How does a small protein grip a surface where greasy side chains lie right beside charged ones? That is the problem posed by a helical face of the cation-binding protein from a Candidatus Bathyarchaeota archaeon. Covering nonpolar groups generally pays, while taking water away from a charge is costly unless a partner replaces it.

The target sequence, possibly one domain of the protein: MLPVDILISEHRLIEKMVGILEREINKTVATRSFDLNFIAAVVDFFRTYVDRYHHGKEEGGLFKALSNKRLSDADHKMMLELEEEHAFARKTVKSLESAREEYAAGKEEELNMISDLLKMLAALYPSHICKEDEQFFIPCMNYFTQDEQKTMLDDFMEFDRNFTINSYKRIVEELGS

The starting design, a 63-residue minibinder: MKEEFLEEFKEVVRKFENEDDAMEIFYRAFVLVSDDGGDDDGDFREFIKVFFRFLEEVRKEKQ

Predicted complex (target, then binder):
């Protein structure tokens, strides 16, 4: 098992949430409203499961370790691109939280902003995940010795022991039904 | 947001055949324009509004 196999497996849950976002955006055409509890759940999922948990391992583990290697120009450019996308997603989630608060306070025009921010998340992640799954993660293992890979894998497994992820799997399952 | 940037960005959006490619260029352009790494949520939200408005205009022009 490669360390990046853990990261790739976590993308499957993010993809399920993207499908849920697309469904709920489409519903808004008819209902002209969003469930505030749904938006709160989306904010928590992207902030906690995706950013703190998943990106935490990518940035604090994989990308940090890669920064100590002599990357090809292409791999360095790809890593910067992926980091920029993480930062952009983070800003998008922050704006989504703010838009939810204003919508809850009665600012009906925030409905359109919430919809646009959800559309942005739904568009960003499939392309982002494809680059990580198909182009970057597995080839980058060649920068590491077998011992370094084992250390990274052990660090990810320890990180996972300190994180409660089963609730997010259940939440996505329930939102999907 | 600068008027000159908005016009240049609109022209870039027009060149894409599909919205996924336009979306990718959009967030890279925003990162480059945000040279302070700013926490200005108002600027970000305005950028989002402008993007989706331009995307809709381009869709109508291509019909």
């Amino acid at each position: 098992m490669l360390p990046v196999d853990i990261l790739i497996s976590e993308h499957r849950l993010i993809e399920k949430m993207v499908g849920i976002l697309e469904r709920e955006i489409n519903k808004t055409v008819a209902t002209r409203s969003f469930d505030l509890n749904f938006i709160a759940a989306v904010v928590d999922f992207f902030r906690t499961y995706v950013d703190r948990y998943h990106h935490g391992k990518e940035e604090g583990g994989l990308f940090k370790a890669l920064s100590n290697k002599r990357l090809s120009d292409a791999d360095h450019k790809m890593m910067l691109e992926l980091e920029e996308e993480h930062a952009f997603a983070r800003k998008t989630v922050k704006s989504l939280e703010s838009a939810r608060e204003e919508y809850a306070a009665g600012k009906e025009e925030e409905l359109n902003m919430i919809s646009d921010l959800l559309k942005m998340l739904a568009a960003l992640y499939p392309s982002h995940i494809c680059k990580e799954d198909e182009q970057f993660f597995i080839p980058c293992m060649n920068y590491f010795t077998q011992d370094e890979q084992k250390t990274m894998l052990d660090d990810f497994m320890e990180f996972d022991r300190n994180f409660t992820i089963n609730s997010y799997k259940r939440i996505v399952e329930e939102l999907g039904s | 947001m600068k008027e000159e940037f908005l016009e240049e960005f609109k022209e870039v959006v027009r060149k894409f055949e599909n919205e996924d490619d336009a979306m990718e260029i959009f967030y890279r352009a925003f990162v480059l324009v945000s040279d302070d790494g700013g926490d200005d949520d108002g600027d970000f939200r305005e950028f989002i509004k402008v993007f989706f408005r331009f995307l809709e205009e381009v869709r109508k022009e291509k019909q």

On the target, Phe88, Leu117, Met120 and Leu124 are bordered by Glu81, Glu84, Glu85 and several lysines. The binder faces them with its second and third helices. All structures and outcomes here are computed, not measured, and reflect how a structure prediction model rates each interface. Each mutant is made from and compared with the parent sequence, the best design at that point.

Q: What does p.Arg28Lys do? In the binder's second helix, Arg28 forms salt bridges with target Glu81 and Glu85.

A: The predicted effect is neutral, and the parent sequence stays. Lysine keeps only the Glu81 bridge, and binder Tyr27 loses its hydrogen bond to target Glu85, suggesting that these links to Glu85 contribute little.

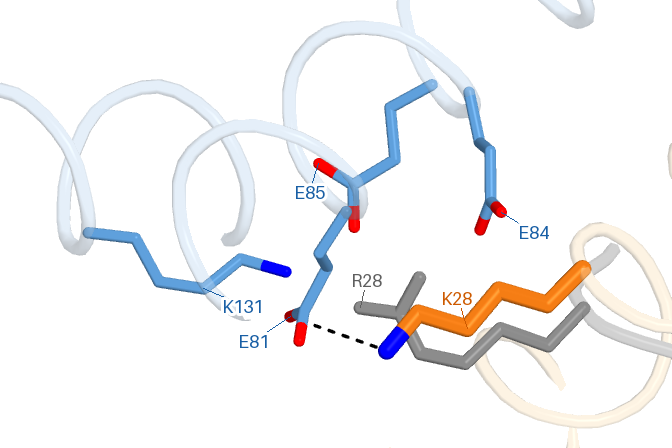
The p.Arg28Lys site, with the old side chain gray, the new one orange, and target Glu81, Glu84, Glu85 and Lys131 blue. Each close-up shows one of several predicted models, with close polar atoms joined by dashes; the text goes by what most predictions agree on, which may be fewer bonds.

Q: How does p.Tyr27Met/p.Arg45Pro/p.Ile48Arg/p.Lys49Tyr fare? Tyr27 touches target Glu85, Phe88 and Leu124. In the third helix, Arg45 pairs with target Glu102 and Glu110, Ile48 meets target Asp116, Leu117 and Met120, and Lys49 rests on target Met113.

A: This mutant is far less likely to bind, by the model, and is dropped. It cannot be placed reliably on the target. Proline in a helix and a charge at a largely nonpolar spot are plausible causes, though neither is tested alone.

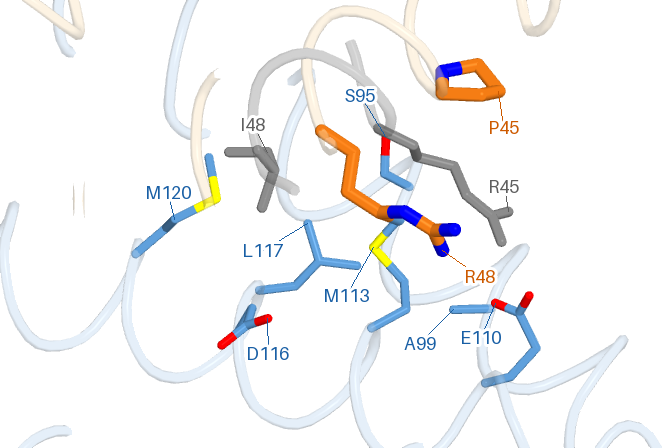
The p.Ile48Arg and p.Arg45Pro sites, with target Glu110, Met113, Leu117 and Met120.

Q: What about p.Tyr27Gln? The tyrosine hydrogen-bonds to target Glu85 and lies against Phe88 and Leu124.

A: Predicted binding hardly moves, so tyrosine remains. Glutamine retains only the contact with target Phe88, which implies that the ring and its hydroxyl bring little net benefit.

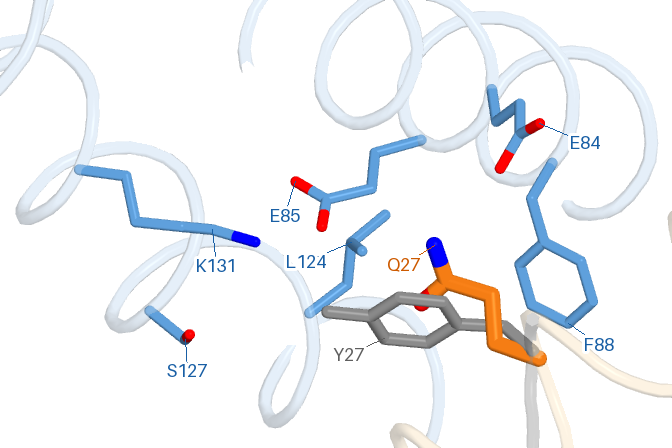
A view of p.Tyr27Gln beside target Glu85, Phe88 and Leu124.

Q: What follows from p.Ile48Ser, where isoleucine nestles among target Asp116, Leu117 and Met120?

A: The mutation is computed to be unfavorable and is discarded. No dependable bound structure emerges, but small, polar serine probably leaves this nonpolar patch poorly covered.

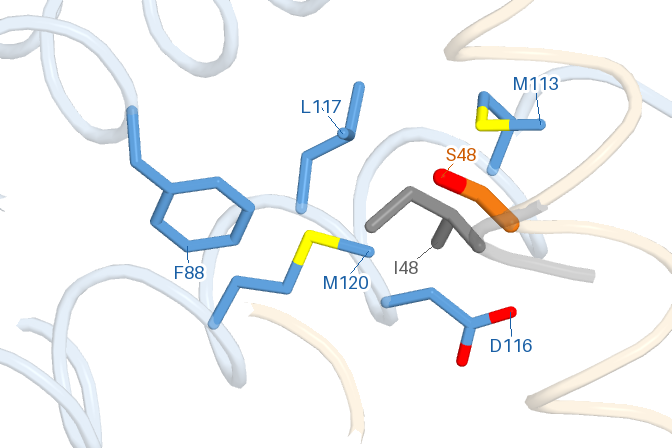
The p.Ile48Ser site among target Met113, Asp116, Leu117 and Met120.

Q: What happens with p.Arg28His? The arginine pairs with target Glu81 and Glu85 while sitting near the like charge of Lys131.

A: The computed result is a tie, and arginine stays. Histidine still touches target Glu81 and Glu85, and it hydrogen-bonds to Glu84 and Glu85. Trading salt bridges for hydrogen bonds seems to matter little along this acidic edge.

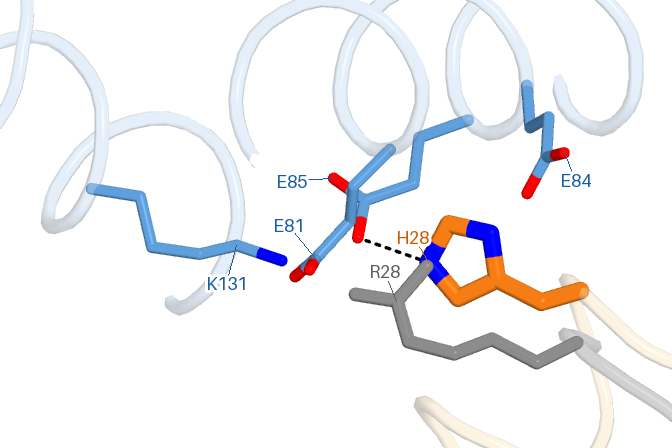
A close-up of p.Arg28His with target Glu81, Glu84, Glu85 and Lys131.

Q: How does the complex respond to p.Phe26Ser/p.Phe44Leu/p.Ile48Val/p.Phe51Val? Binder Phe26, Ile48 and Phe51 all touch target Met120, while Phe44 lies on target Phe88, Lys91, Thr92 and Ser95.

A: The model finds binding about as likely as before, and none of these mutations is kept. Ser26 and Val51 lose steady contact, but Leu44 still covers target Phe88, Val48 still reaches target Met120, and binder Asp41 gains a hydrogen bond to target Ser98. Retaining nonpolar side chains at 44 and 48 may be enough here.

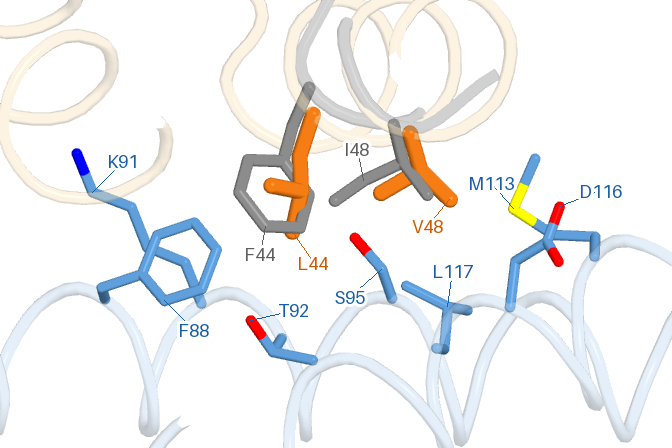
The p.Phe44Leu and p.Ile48Val sites, with target Phe88, Lys91, Thr92, Met113 and Asp116.

Q: Where does p.Arg28Glu/p.Arg45Lys lead? Both arginines make salt bridges, Arg28 with target Glu81 and Glu85, and Arg45 with target Glu102 and Glu110.

A: The pair is predicted neither to stabilize nor to destabilize the complex, so the parent sequence stands. Glu28 has no lasting partner, and binder Glu24 loses its bridge to target Lys131. Binder Lys45 and Asp41, meanwhile, both hydrogen-bond to target Ser98. The gains and losses may cancel, or they may all be small.

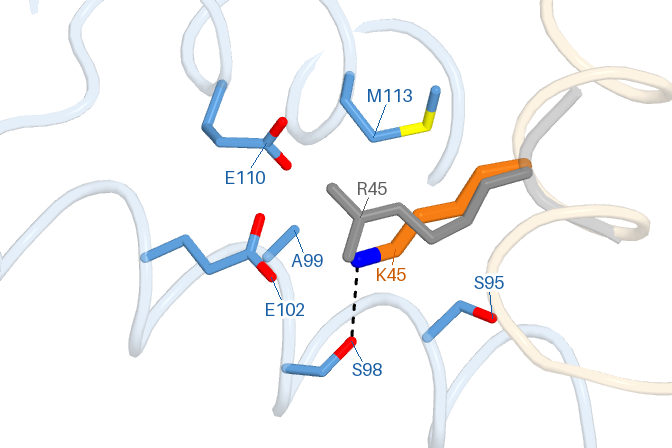
The p.Arg45Lys site, with target Ser95, Ser98, Glu102, Glu110 and Met113.

Q: What comes of p.Val31Asn/p.Arg45Lys? Val31, in the second helix, leans on target Glu84, and Arg45 touches target Ser95 and Met113 besides making its salt bridges.

A: The predicted effect is positive, and this mutant becomes the parent sequence. Asn31 makes no consistent contact, Lys45 again hydrogen-bonds to target Ser98, and binder Tyr27 lets go of target Glu85. Removing a greasy group from beside a carboxylate may help, but neither mutation is tried alone, so the credit belongs to the pair.

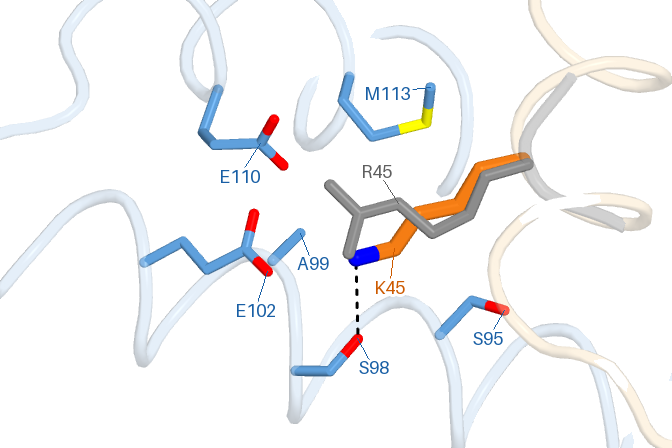
A view of p.Arg45Lys near target Ser95, Ser98, Ala99 and Met113.

Q: How does p.Phe52Leu play out? This third-helix phenylalanine lies across target Asp116, Lys119 and Met120.

A: The mutation is predicted to destabilize the complex and is left behind. The bound arrangement is too uncertain to read contacts from. Perhaps branched leucine cannot reach across the surface that the ring covers.

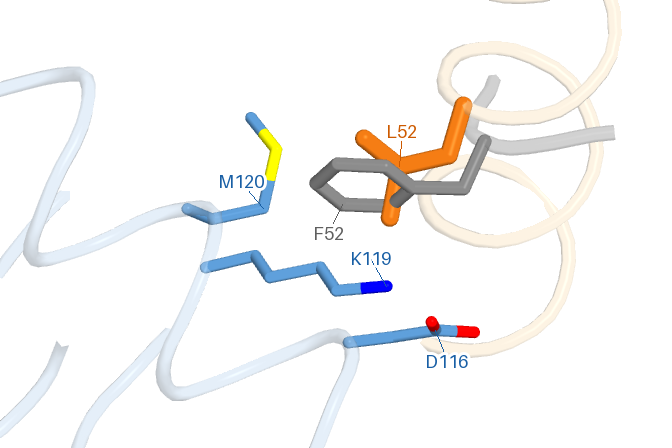
The p.Phe52Leu site beside target Asp116, Lys119 and Met120.

Q: What does p.Met23Ala do? In the current parent sequence, Met23 sits early in the second helix, against target Glu85 and Leu124.

A: By the model, this mutant is more likely to bind, and it is carried forward. Alanine keeps both contacts, and its backbone hydrogen-bonds to target Ser127. Binder Ala22 now touches target Ala123, and binder Phe30 reaches target Lys91. The smaller side chain probably lets the helix settle closer.

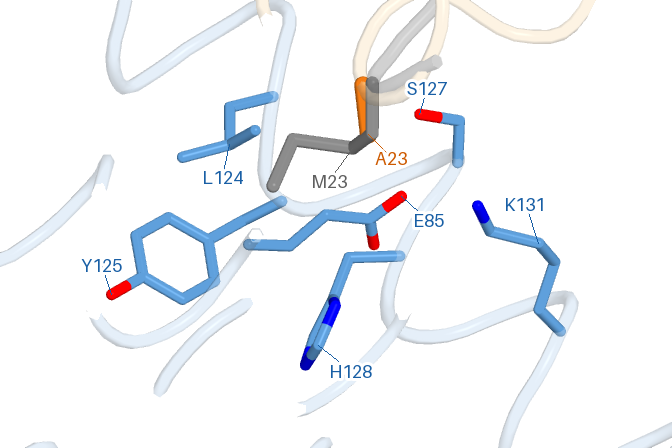
A close-up of p.Met23Ala with target Glu85, Leu124, Ser127 and His128.

Q: What about p.Tyr27Val? By now the tyrosine rests on target Glu84 and hydrogen-bonds to it.

A: The mutation is computed to be strongly favorable and joins the parent sequence. Valine fits against target Glu84, Glu85 and Phe88. Nearby, the backbone of binder Ala22 gains a hydrogen bond to target Ser127, and binder Ala23 meets target His128. A compact nonpolar group appears to seat the helix more snugly. The earlier glutamine is longer and polar, though it also belongs to a different background.

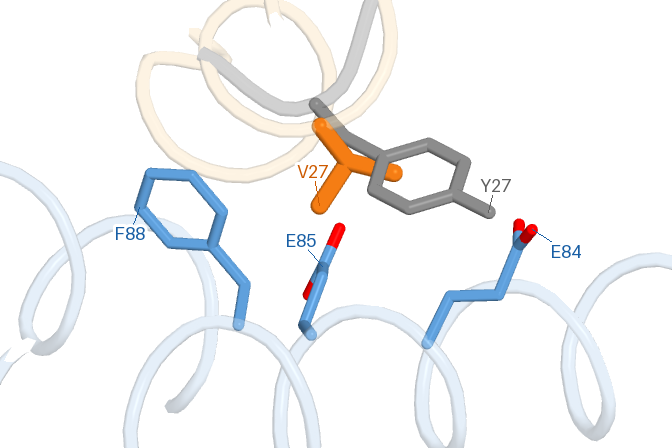
The p.Tyr27Val site with target Glu84, Glu85 and Phe88.

Q: How does p.Glu19Thr/p.Phe30Tyr/p.Asp41Val/p.Phe52Met fare? Glu19 is a loop residue with no regular target partner. Phe30 touches target Phe88 and Lys91, Asp41 hydrogen-bonds to target Ser95 and Ser98, and Phe52 covers target Asp116, Lys119 and Met120.

A: Together they are predicted to stabilize the complex, and all four are kept. Thr19 stays out of contact, Tyr30 keeps the same neighbors, and Val41 lies against target Lys94 and Ser95. Met52 holds on to target Asp116 and Met120, perhaps because its flexible chain reaches where leucine's cannot. The individual contributions cannot be separated.

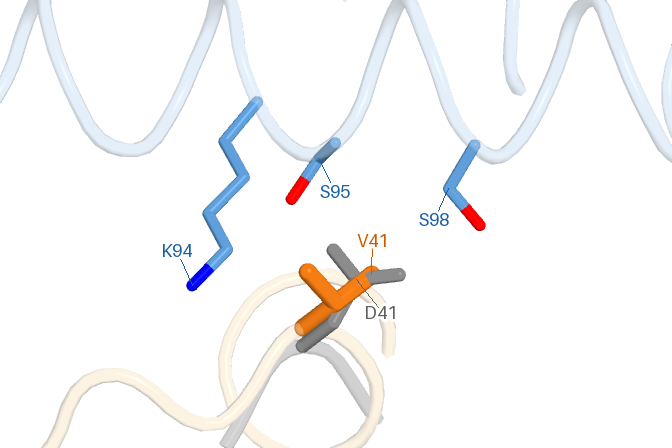
A view of p.Asp41Val beside target Lys94, Ser95 and Ser98.

Q: What follows from p.Phe26Ala? This second-helix ring now contacts target Phe88, Met120, Ala123 and Leu124.

A: The predicted effect is sharply negative, so phenylalanine stays. Alanine touches only target Phe88 and Met120, and binder Asp21 loses a hydrogen bond to target Ser127. The ring probably fills the nonpolar center of the site. Serine is tolerated here in the earlier four-mutation mutant, but in that parent sequence Phe26 touches only target Met120, so its importance seems to have grown as the interface shifted.

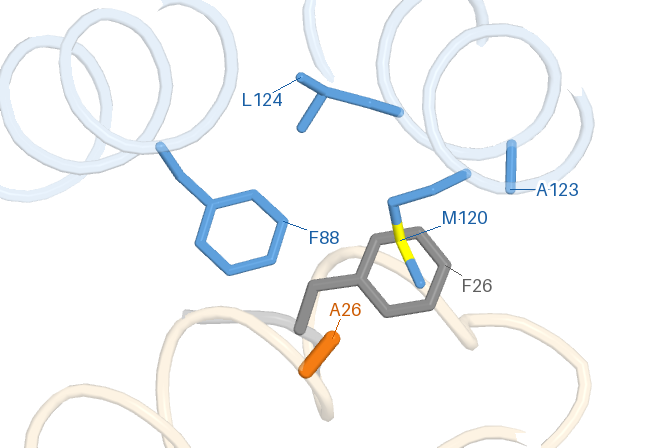
The p.Phe26Ala site among target Phe88, Met120, Ala123 and Leu124.

Q: What happens with p.Ala29Ile/p.Glu56Gln? Neither Ala29 in the second helix nor Glu56 in the third has a steady contact with the target.

A: Binding becomes much less likely, by the model, and the pair is rejected. The new side chains also stay off the target, yet binder Asp21 loses its hydrogen bond to target Ser127 and no longer lies against Lys131. An indirect shift of the binder's helices is possible, but the contacts do not explain so large an effect.

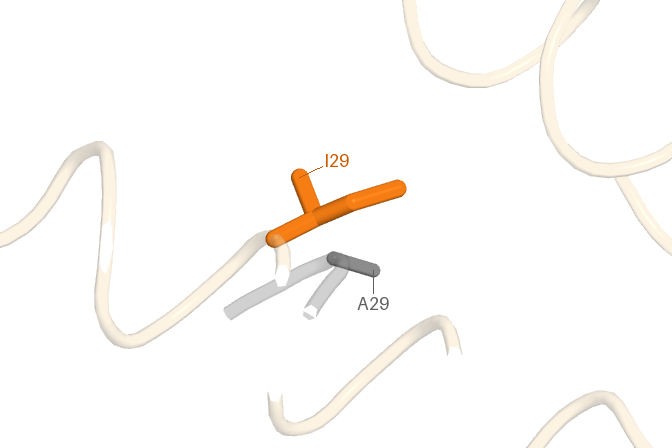
A close-up of p.Ala29Ile, with no target residue near enough to draw.

Q: Where does p.Leu6Arg/p.Ala22Met lead? Leu6, in the first helix, is off the interface. Ala22 touches target Ala123 and hydrogen-bonds to Ser127 through its backbone.

A: This combination is computed to be unfavorable and is not adopted. Arg6 finds no target partner. Met22 still meets target Ala123 but lacks the backbone bond, and binder Asn31 loses a hydrogen bond to target Glu84. Extra bulk at 22 may lift the helix, although Arg6 could also disturb the binder's fold.

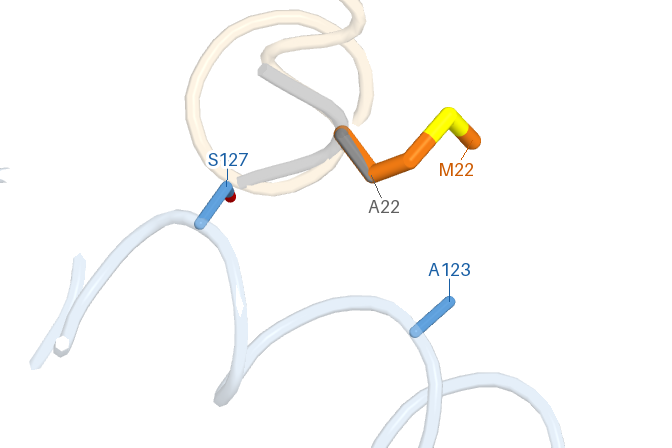
The p.Ala22Met site next to target Ala123 and Ser127.

Q: How does the complex respond to p.Arg28Thr? At this stage Arg28 no longer holds any lasting contact with the target.

A: Predicted binding is essentially unchanged, and the parent sequence is retained. Threonine does not engage the target either. Together with the lysine, histidine and glutamate mutants, this suggests a permissive position.

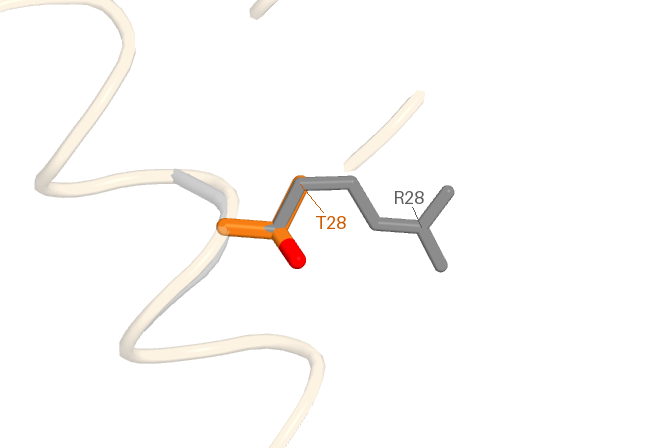
A view of p.Arg28Thr, with no target residue close enough to show.

Q: What does p.Gly38Ala do? This glycine, in the loop before the third helix, only grazes target Lys91.

A: The model sees no real difference, so glycine stays. Alanine makes no steady contact, and the backbone of binder Asp39 loses its hydrogen bond to target Lys94, a link that apparently counts for little.

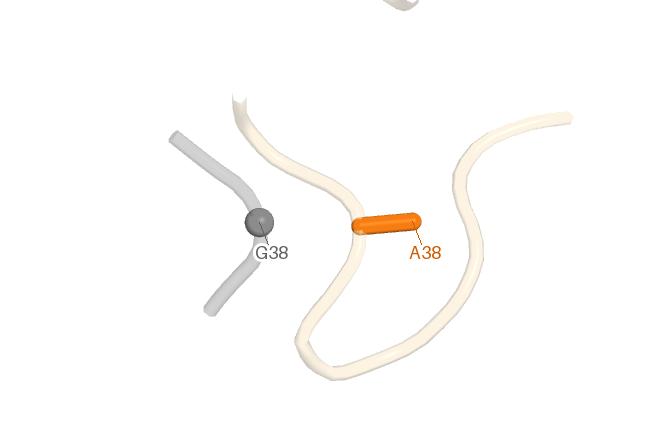
The p.Gly38Ala site, with no target residue in drawing range.

The best design overall carries p.Glu19Thr/p.Met23Ala/p.Tyr27Val/p.Phe30Tyr/p.Val31Asn/p.Asp41Val/p.Arg45Lys/p.Phe52Met. By the model, it is far more likely to bind than the starting design, and its interface is predicted with confidence.

Its sequence: MKEEFLEEFKEVVRKFENTDDAAEIFVRAYNLVSDDGGDDVGDFKEFIKVFMRFLEEVRKEKQ

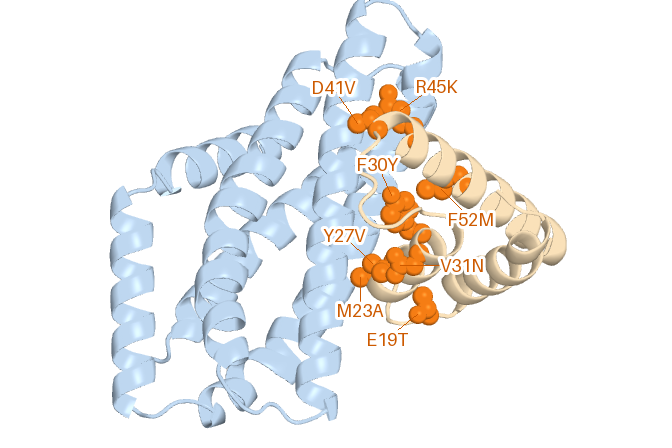
The whole final complex, with the target pale blue, the binder pale orange, and the side chains that differ from the start as orange spheres.

The predictions favor a binder that covers the target's nonpolar center from two helices. A large ring at binder position 26 spans target Phe88, Met120, Ala123 and Leu124, while binder Tyr30, Phe44 and Phe47 gather around that same Phe88. Position 48 calls for a nonpolar side chain such as isoleucine against target Met113, Leu117 and Met120, and position 52 is better served by methionine or phenylalanine than by leucine.

Along the second helix, the model prefers small side chains: alanine at 22 and 23, whose backbones hydrogen-bond to target Ser127, and valine at 27. Polar contacts line the rim, where binder Asp21 meets target Ser127 and Lys131, binder Asn31 meets target Glu84, and binder Lys45 meets target Ser98, Glu102 and Glu110. Salt bridges from position 28 bring no evident predicted gain.

The predictions argue against a polar residue at 48, and against shrinking Phe26 once it fills the center. With less certainty, because these mutations come in groups, they also disfavor proline in the third helix and added bulk at 22 or 29.